A minibinder for a Burkholderia haloacid dehalogenase domain hydrolase

An aspartate on a largely nonpolar stretch of helix marks the binding site on this target, a haloacid dehalogenase domain protein hydrolase from Burkholderia. Nearby lie a β-strand and a second helix bearing a phenylalanine. All complexes described here are computer models, and every binding outcome is a prediction drawn from them.

Target sequence: MHLTNVSAISFDLDDTLWPFGPSVERAEASLHAWLLAHAPETARVLPTSQALNRLRDEYERLRPDLVGDYRALRIGSIRLALERANEDVTLTERAYDVFYSARNQVEFFDDALPALAWLSARFPLIAVTNGNADLRLTGGGEFFRDTLSARAFGFAKPEPEIFHAAAATLGVRAGNCSTSGTTTTSMSSAR

Starting binder: MASRLLKTLDLADELLSRDDADWDPERNTLTVGPPDSGYVVTVERDDDGRFLHVRARPYRRRRR

Folding the sequences together gives this model.
């Protein structure tokens, strides 16, 4: 492989480097196990990943203003579950932390980490996500020069914005590298 | 190299070097999907071919 004109490669995260569904299912199982110990009536009413997913979907319909705010939707659905089971809603943040920690314990595809190691030795890599995964917690962060959140850049399908953001990152990372030959805006960043 | 990601990038590199490339000219997009993996890999590029974006999605046939 000789990508002679390529200056950088970006990767989506969920479903690209690891299966998203299984990682969320394991996180929901961890949450359920925690609820069994700390809020057993809530766990009894929501005994499966499907029940947790349906409640999250229901909460999103109740709060359409939160679309795309995955943290707020998950927190809100957990609080709603505790309220409906007449259990202590102050457990919500601890329950969310259990879910979020487990959600970031992803199972990389067998080819993902070897591919990233090979590519990062040859090209600057940029991670792009539409979700809220914390790449550092996954163990994949060492291969990437930067991480871009599509939500933070205000785009939902960020194809052109990804390329513009990558060009800005390379200008900062490469400094005066002339791989593009076009130096329009060099952004000072507080690394 | 047995990598799904590396095979897709290697195919994209080969197609970039050919006049009859199978890129979608409106989207600068190459999609490669081995159904046995359960995932379809997409490579997008900018107009100059300087930046590639790799993503994959579960292969989903329209239900019913």
């Amino acid at each position: 492989m000789h990508l002679t004109n390529v200056s950088a490669i970006s990767f989506d995260l969920d479903d690209t480097l690891w299966p998203f569904g299984p990682s969320v299912e394991r996180a929901e199982a961890s949450l359920h196990a925690w609820l069994l110990a700390h809020a057993p009536e809530t766990a009894r009413v929501l005994p499966t990943s499907q029940a947790l997913n349906r409640l999250r979907d229901e909460y999103e319909r109740l709060r359409p203003d939160l679309v795309g705010d995955y943290r707020a939707l998950r927190i809100g659905s957990i609080r709603l579950a505790l309220e409906r089971a007449n259990e202590d809603v102050t457990l919500t943040e601890r329950a969310y932390d259990v879910f979020y920690s487990a959600r970031n314990q992803v199972e990389f595809f067998d080819d993902a980490l070897p591919a990233l190691a090979w590519l990062s030795a040859r090209f600057p890599l940029i991670a792009v996500t539409n979700g809220n995964a914390d790449l550092r917690l996954t163990g994949g962060g060492e291969f990437f020069r930067d991480t871009l959140s599509a939500r933070a850049f205000g785009f939902a399908k960020p194809e052109p914005e990804i390329f513009h953001a990558a060009a800005a990152t390379l200008g900062v990372r490469a400094g005066n590298c002339s791989t593009s030959g076009t130096t329009t805006t060099s952004m000072s960043s507080a690394r | 190299m047995a990598s799904r990601l590396l095979k897709t990038l290697d195919l994209a590199d080969e197609l970039l070097s050919r006049d009859d490339a199978d890129w979608d000219p409106e989207r600068n997009t190459l999609t490669v999907g081995p159904p046995d993996s359960g995932y379809v890999v997409t490579v997008e590029r900018d107009d100059d071919g300087r930046f590639l974006h790799v993503r994959a999605r579960p292969y989903r046939r329209r239900r019913r």

The binder's first helix meets target D111, A115 and L119, while its third strand pairs with the target backbone from S7 to D12. Each trial applies swaps to the binder and is compared with the baseline, the best design so far.

Trial 1 makes F51->L and H53->P in the third strand. Binder F51 rests on target A8, F163 and A166, and H53 hydrogen-bonds to target S10 beside F11 and D12. The variant ranks far worse, with no reliable pose. Proline lacks an amide hydrogen and fits strands poorly, making it the likelier cause.

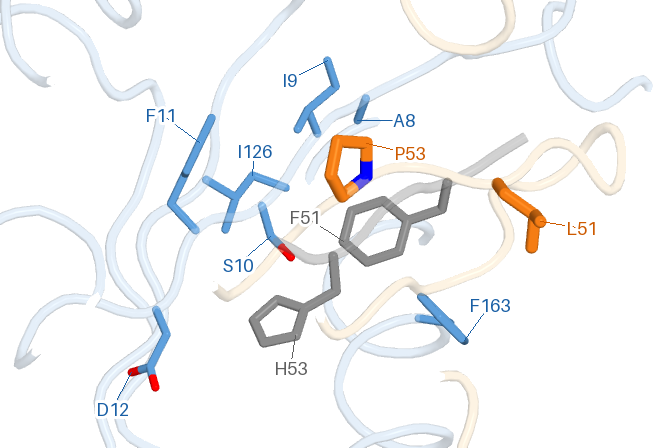
H53->P and F51->L laid onto the earlier pose near target S10 and F163, with old side chains gray, new ones orange and target residues blue. Each close-up shows one of several predicted models, with close polar atoms joined by dashes; a bond that most other predictions lack is treated as absent in the text.

Trial 2 pairs S3->G with R4->E. Both original residues hydrogen-bond to target D111, and R4 also forms a salt bridge with it and reaches target T16 and F109. The pair is predicted to weaken binding. G3 only grazes D111, and E4 keeps just a backbone bond. Losing the hydroxyl or placing an acid beside aspartate could each contribute.

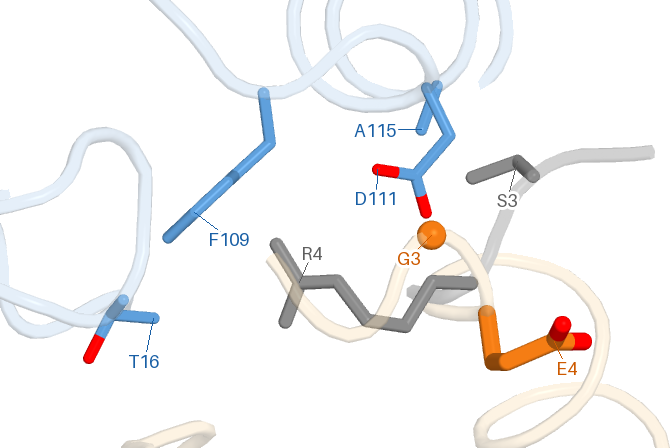
R4->E and S3->G beside target T16, F109 and D111.

In trial 3, L9->F replaces a helix residue touching target M1 and L119, and R45->K one that skims target F163. The design scores below the baseline. F9 lies against target L3 and L119, while binder L6 loses L119, suggesting that the ring crowds its neighbor.

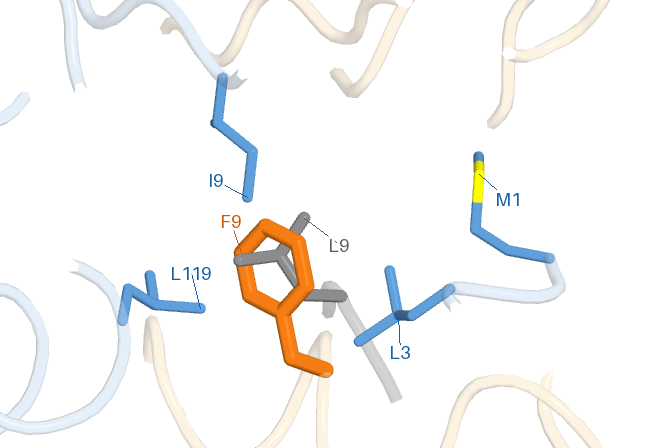
L9->F among target M1, L3 and L119.

Trial 4 introduces R50->E and R55->L. Binder R50 pairs through its backbone with target S7 and A8, and R55 lies against target D12. The variant underperforms in silico. The pose shifts, E50 pairs with target N5 and S7, and L55 stays on D12. Binder Y39 loses target D15 and F109, so the altered seating may be costly.

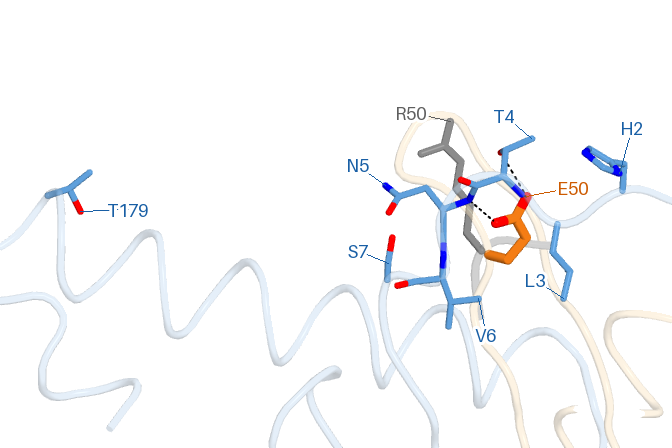
R50->E alongside target N5, V6 and S7.

Trial 5 combines L9->I, at the contact with target M1 and L119, and L52->F, at a strand residue covering target V6 and I9. These swaps are expected to reduce affinity. F52 preserves the packing and strand pairing, but binder I9 touches only target L3. The helix's lost reach to L119 is a possible cause.

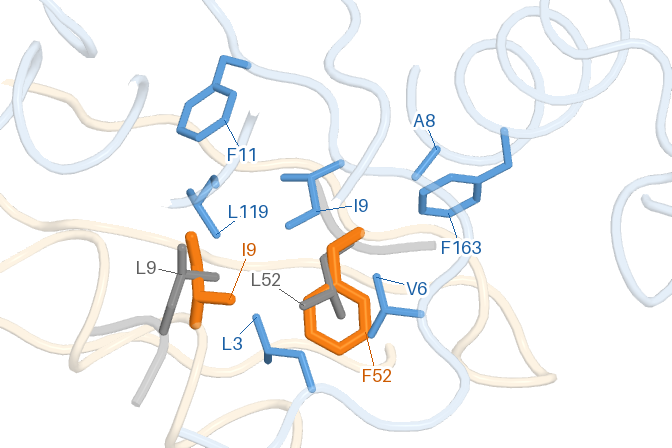
L52->F and L9->I near target L3, V6, I9 and L119.

Trial 6 makes R4->A and R57->Y, replacing arginines that form salt bridges with target D111 and D12, respectively. It scores far below the baseline, and no dependable complex emerges. Removing both charge pairs may be too much, although their shares cannot be separated.

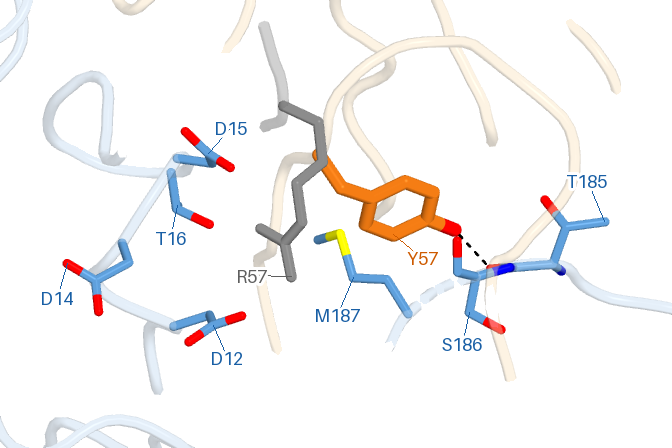
R57->Y with target D12, D15 and T16.

Trial 7 brings S3->A, at the hydrogen bond to target D111, and G49->D, at a strand position scarcely meeting target N5 and V6. The result ranks worse. The pose moves, and both new residues make only faint contact. As in trial 2, the missing hydroxyl may matter, though so may glycine's lost flexibility.

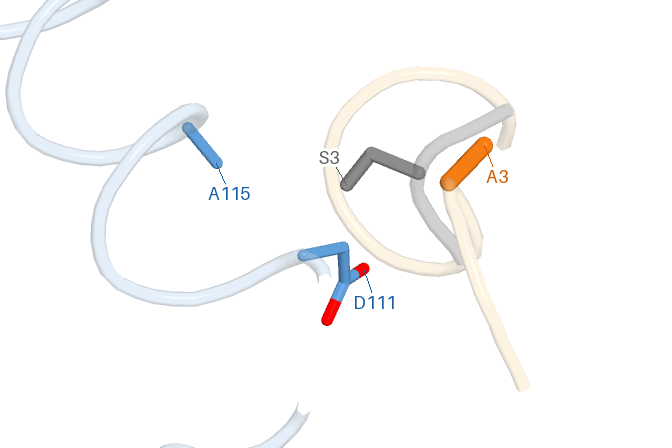
S3->A near target D111 and A115.

Trial 8 applies L9->M and F51->K to residues packed against target M1 and L119, and target A8, F163 and A166, respectively. The modeled outcome is a large loss, without a trustworthy pose. Lysine's charge probably suits the nonpolar patch badly, though methionine's effect is unresolved.

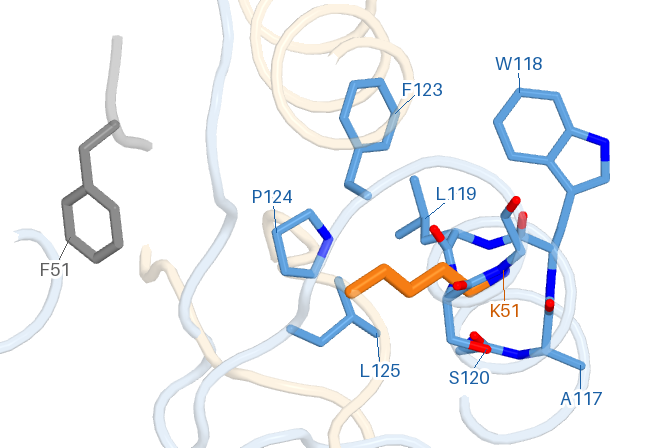
F51->K laid onto the earlier pose, with target W118, L119 and F123.

Trial 9 makes R50->Y and R55->L, at the arginines beside target S7 and A8 and against target D12. The variant outperforms the baseline in silico, and both swaps are carried forward. In a shifted pose, Y50 pairs with target N5 and S7 and covers N5 and V6, while L55 meets target F163. Binder R4 loses its salt bridge. Only position 50 differs from trial 4, so tyrosine is preferred to glutamate there, perhaps because it favors strands and offers more packing surface.

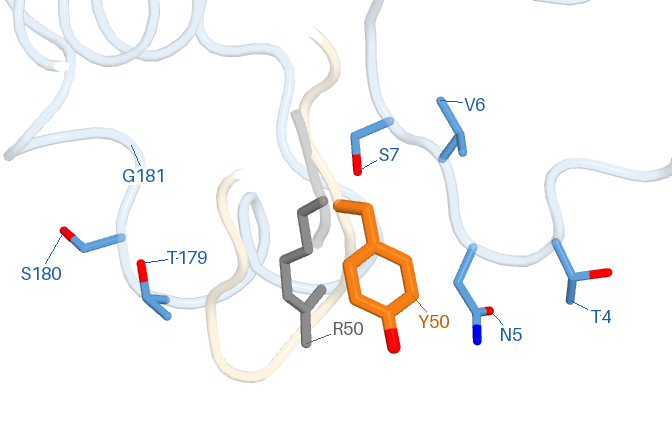
R50->Y alongside target N5, V6 and S7.

Trial 10 enlarges two residues through D13->E and V54->I. Binder D13 hydrogen-bonds to the backbone of target H2 and L3, while V54 pairs with target S10 and D12 and touches F11. Predicted binding weakens. E13 additionally reaches target T4, and I54 target I9, but the pose moves and binder Y50 and A56 lose target V6 and T16. The added bulk may unsettle the fit elsewhere.

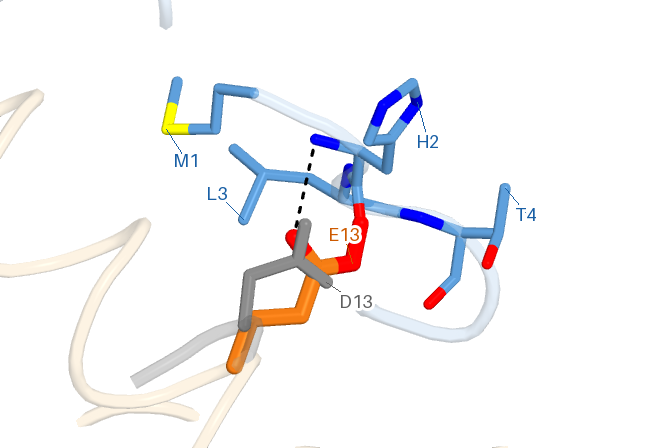
D13->E beside target M1, H2, L3 and T4.

Trial 11 tests F51->R and L52->G. Binder F51 now contacts target S7, A8, A167 and V172, and L52 covers target V6 and I9. The design ranks far worse and yields no credible pose. A charge on one face of the strand and a missing side chain on the other plausibly dismantle its packing.

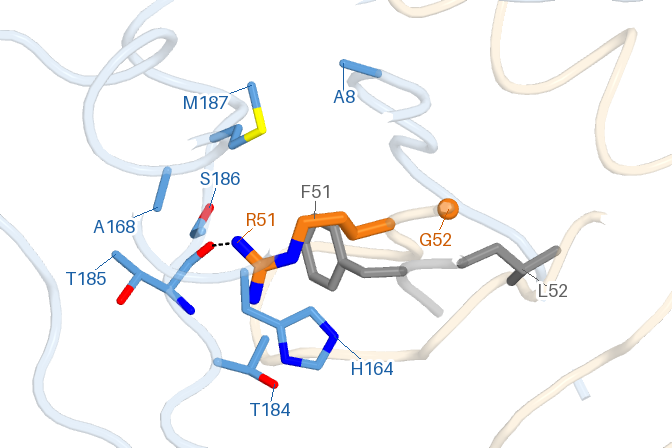
F51->R and L52->G with target A8, H164 and A168.

In trial 12, Y39->T changes a second-strand residue lying on target T16, and P58->E a loop residue with no lasting contact. The pair is expected to enhance affinity and joins the baseline. The pose shifts, yet neither new residue holds a steady contact, so the contacts leave the gain unexplained.

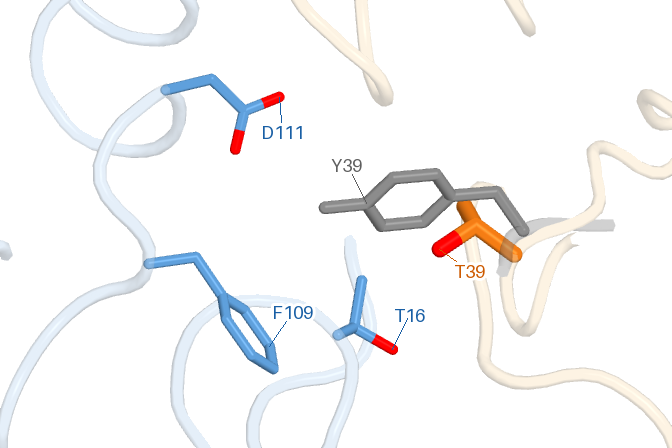
Y39->T with target T16, F109 and D111.

Trial 13 couples L5->P with F51->L. Binder L5 rests on target A115 and bonds through its backbone to D111, while F51 touches target A8, S10, F163 and A166. The variant underperforms badly in silico, with no reliable pose. Proline cannot donate a backbone hydrogen bond, which may explain the loss.

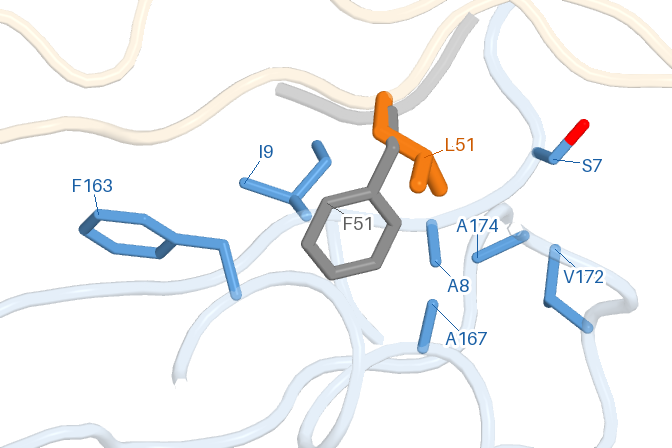
F51->L with target A8, F163 and A167.

Trial 14 makes L6->T, where leucine covers target A115 and L119, and R61->F, in the tail, which has no steady contact there. It ranks about level, and the baseline stands. T6 hydrogen-bonds to target D111 and F61 finds target N130, possibly offsetting the lost helix packing.

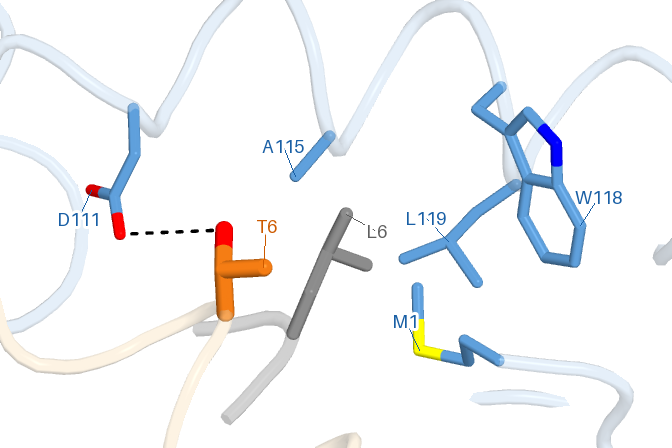
L6->T near target D111, A115 and L119.

Trial 15 introduces L5->I, at the contact with target D111 and A115, and E44->F, at a second-strand residue that touches target F163 and hydrogen-bonds to H164. The swaps are predicted to strengthen binding, and both are kept. I5 retains its contacts and adds target F11. F44 spreads across target P158, E159, P160 and F163. Both likely improve nonpolar packing, and F44 also removes an acid near E159, but neither is tested alone.

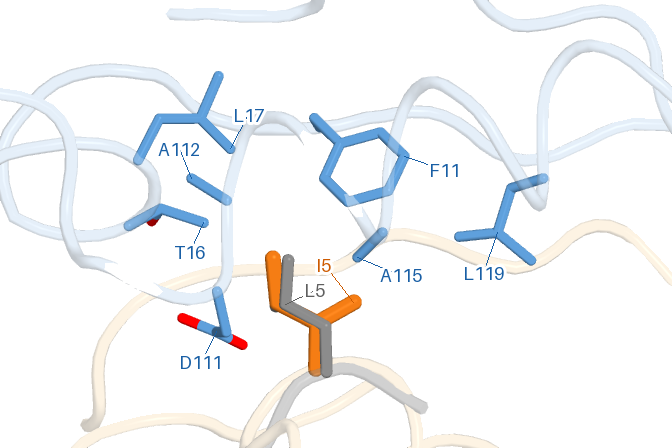
L5->I among target F11, D111 and A115.

Trial 16 makes F51->L, on the patch around target A8 and F163, with R64->K, at a terminal residue brushing target D15, F20 and R56. Predicted affinity is essentially unchanged, so neither is adopted. L51 packs against target A8, F163 and A167, and K64 has no steady partner. Leucine appears adequate here, which points toward the prolines in trials 1 and 13, although those baselines differed.

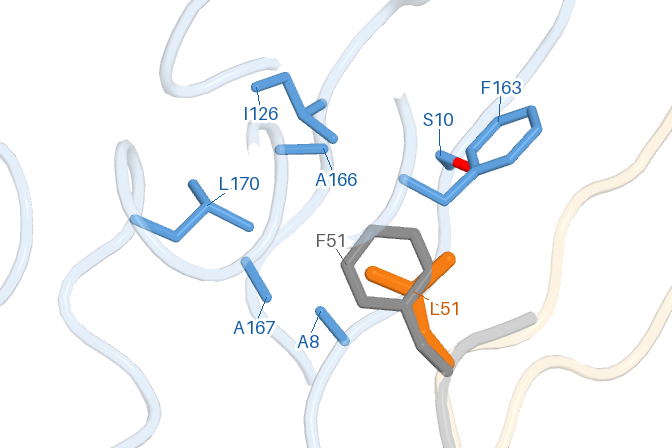
F51->L near target A8, F163 and A167.

Trial 17 tries R4->Y and L55->F. In this baseline R4 again forms a salt bridge with target D111 and reaches T16 and F109, while L55 touches target P158. The variant scores about the same and is set aside. Y4 hardly meets D111, F55 stays on P158, and binder S3, I5 and L9 gain target F109, A112 and M1, respectively. As in trial 9, the salt bridge seems dispensable when other packing compensates.

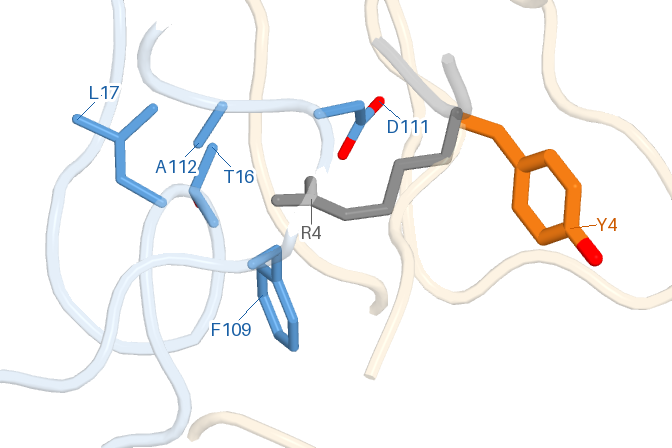
R4->Y with target T16, F109 and D111.

The best design is the one from trial 15, carrying L5->I, Y39->T, E44->F, R50->Y, R55->L and P58->E. It ranks far better than the start, and its interface is modeled with confidence.

Final binder: MASRILKTLDLADELLSRDDADWDPERNTLTVGPPDSGTVVTVFRDDDGYFLHVLAREYRRRRR

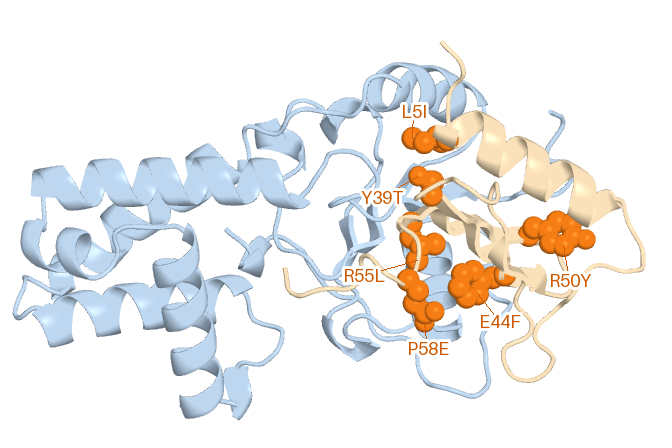
The final complex, with the target pale blue, the binder pale orange and side chains that differ from the start as orange spheres.

For this target, the predictions favor an intact binder strand from positions 50 to 56, paired with the target backbone between N5 and D12. They prefer tyrosine to glutamate at 50, and support phenylalanine or leucine at 51 against target A8 and F163, leucine at 52 over target V6 and I9, histidine at 53 beside target S10, and valine at 54. Nonpolar residues at 44 and 55 suit the surface around target P158.

On the binder helix, the favored arrangement has isoleucine at 5 against target F11 and A115, leucine at 9 against target L119, and aspartate at 13 beside the target's N-terminus. Serine at 3 and arginine at 4 engage target D111, though position 4 can tolerate tyrosine, and position 6 threonine. Since every swap comes with a partner, these preferences remain inferences. The predictions weigh most heavily against proline at 5 or 53, positive charge at 51, glycine at 52, and removing the arginines at 4 and 57 together.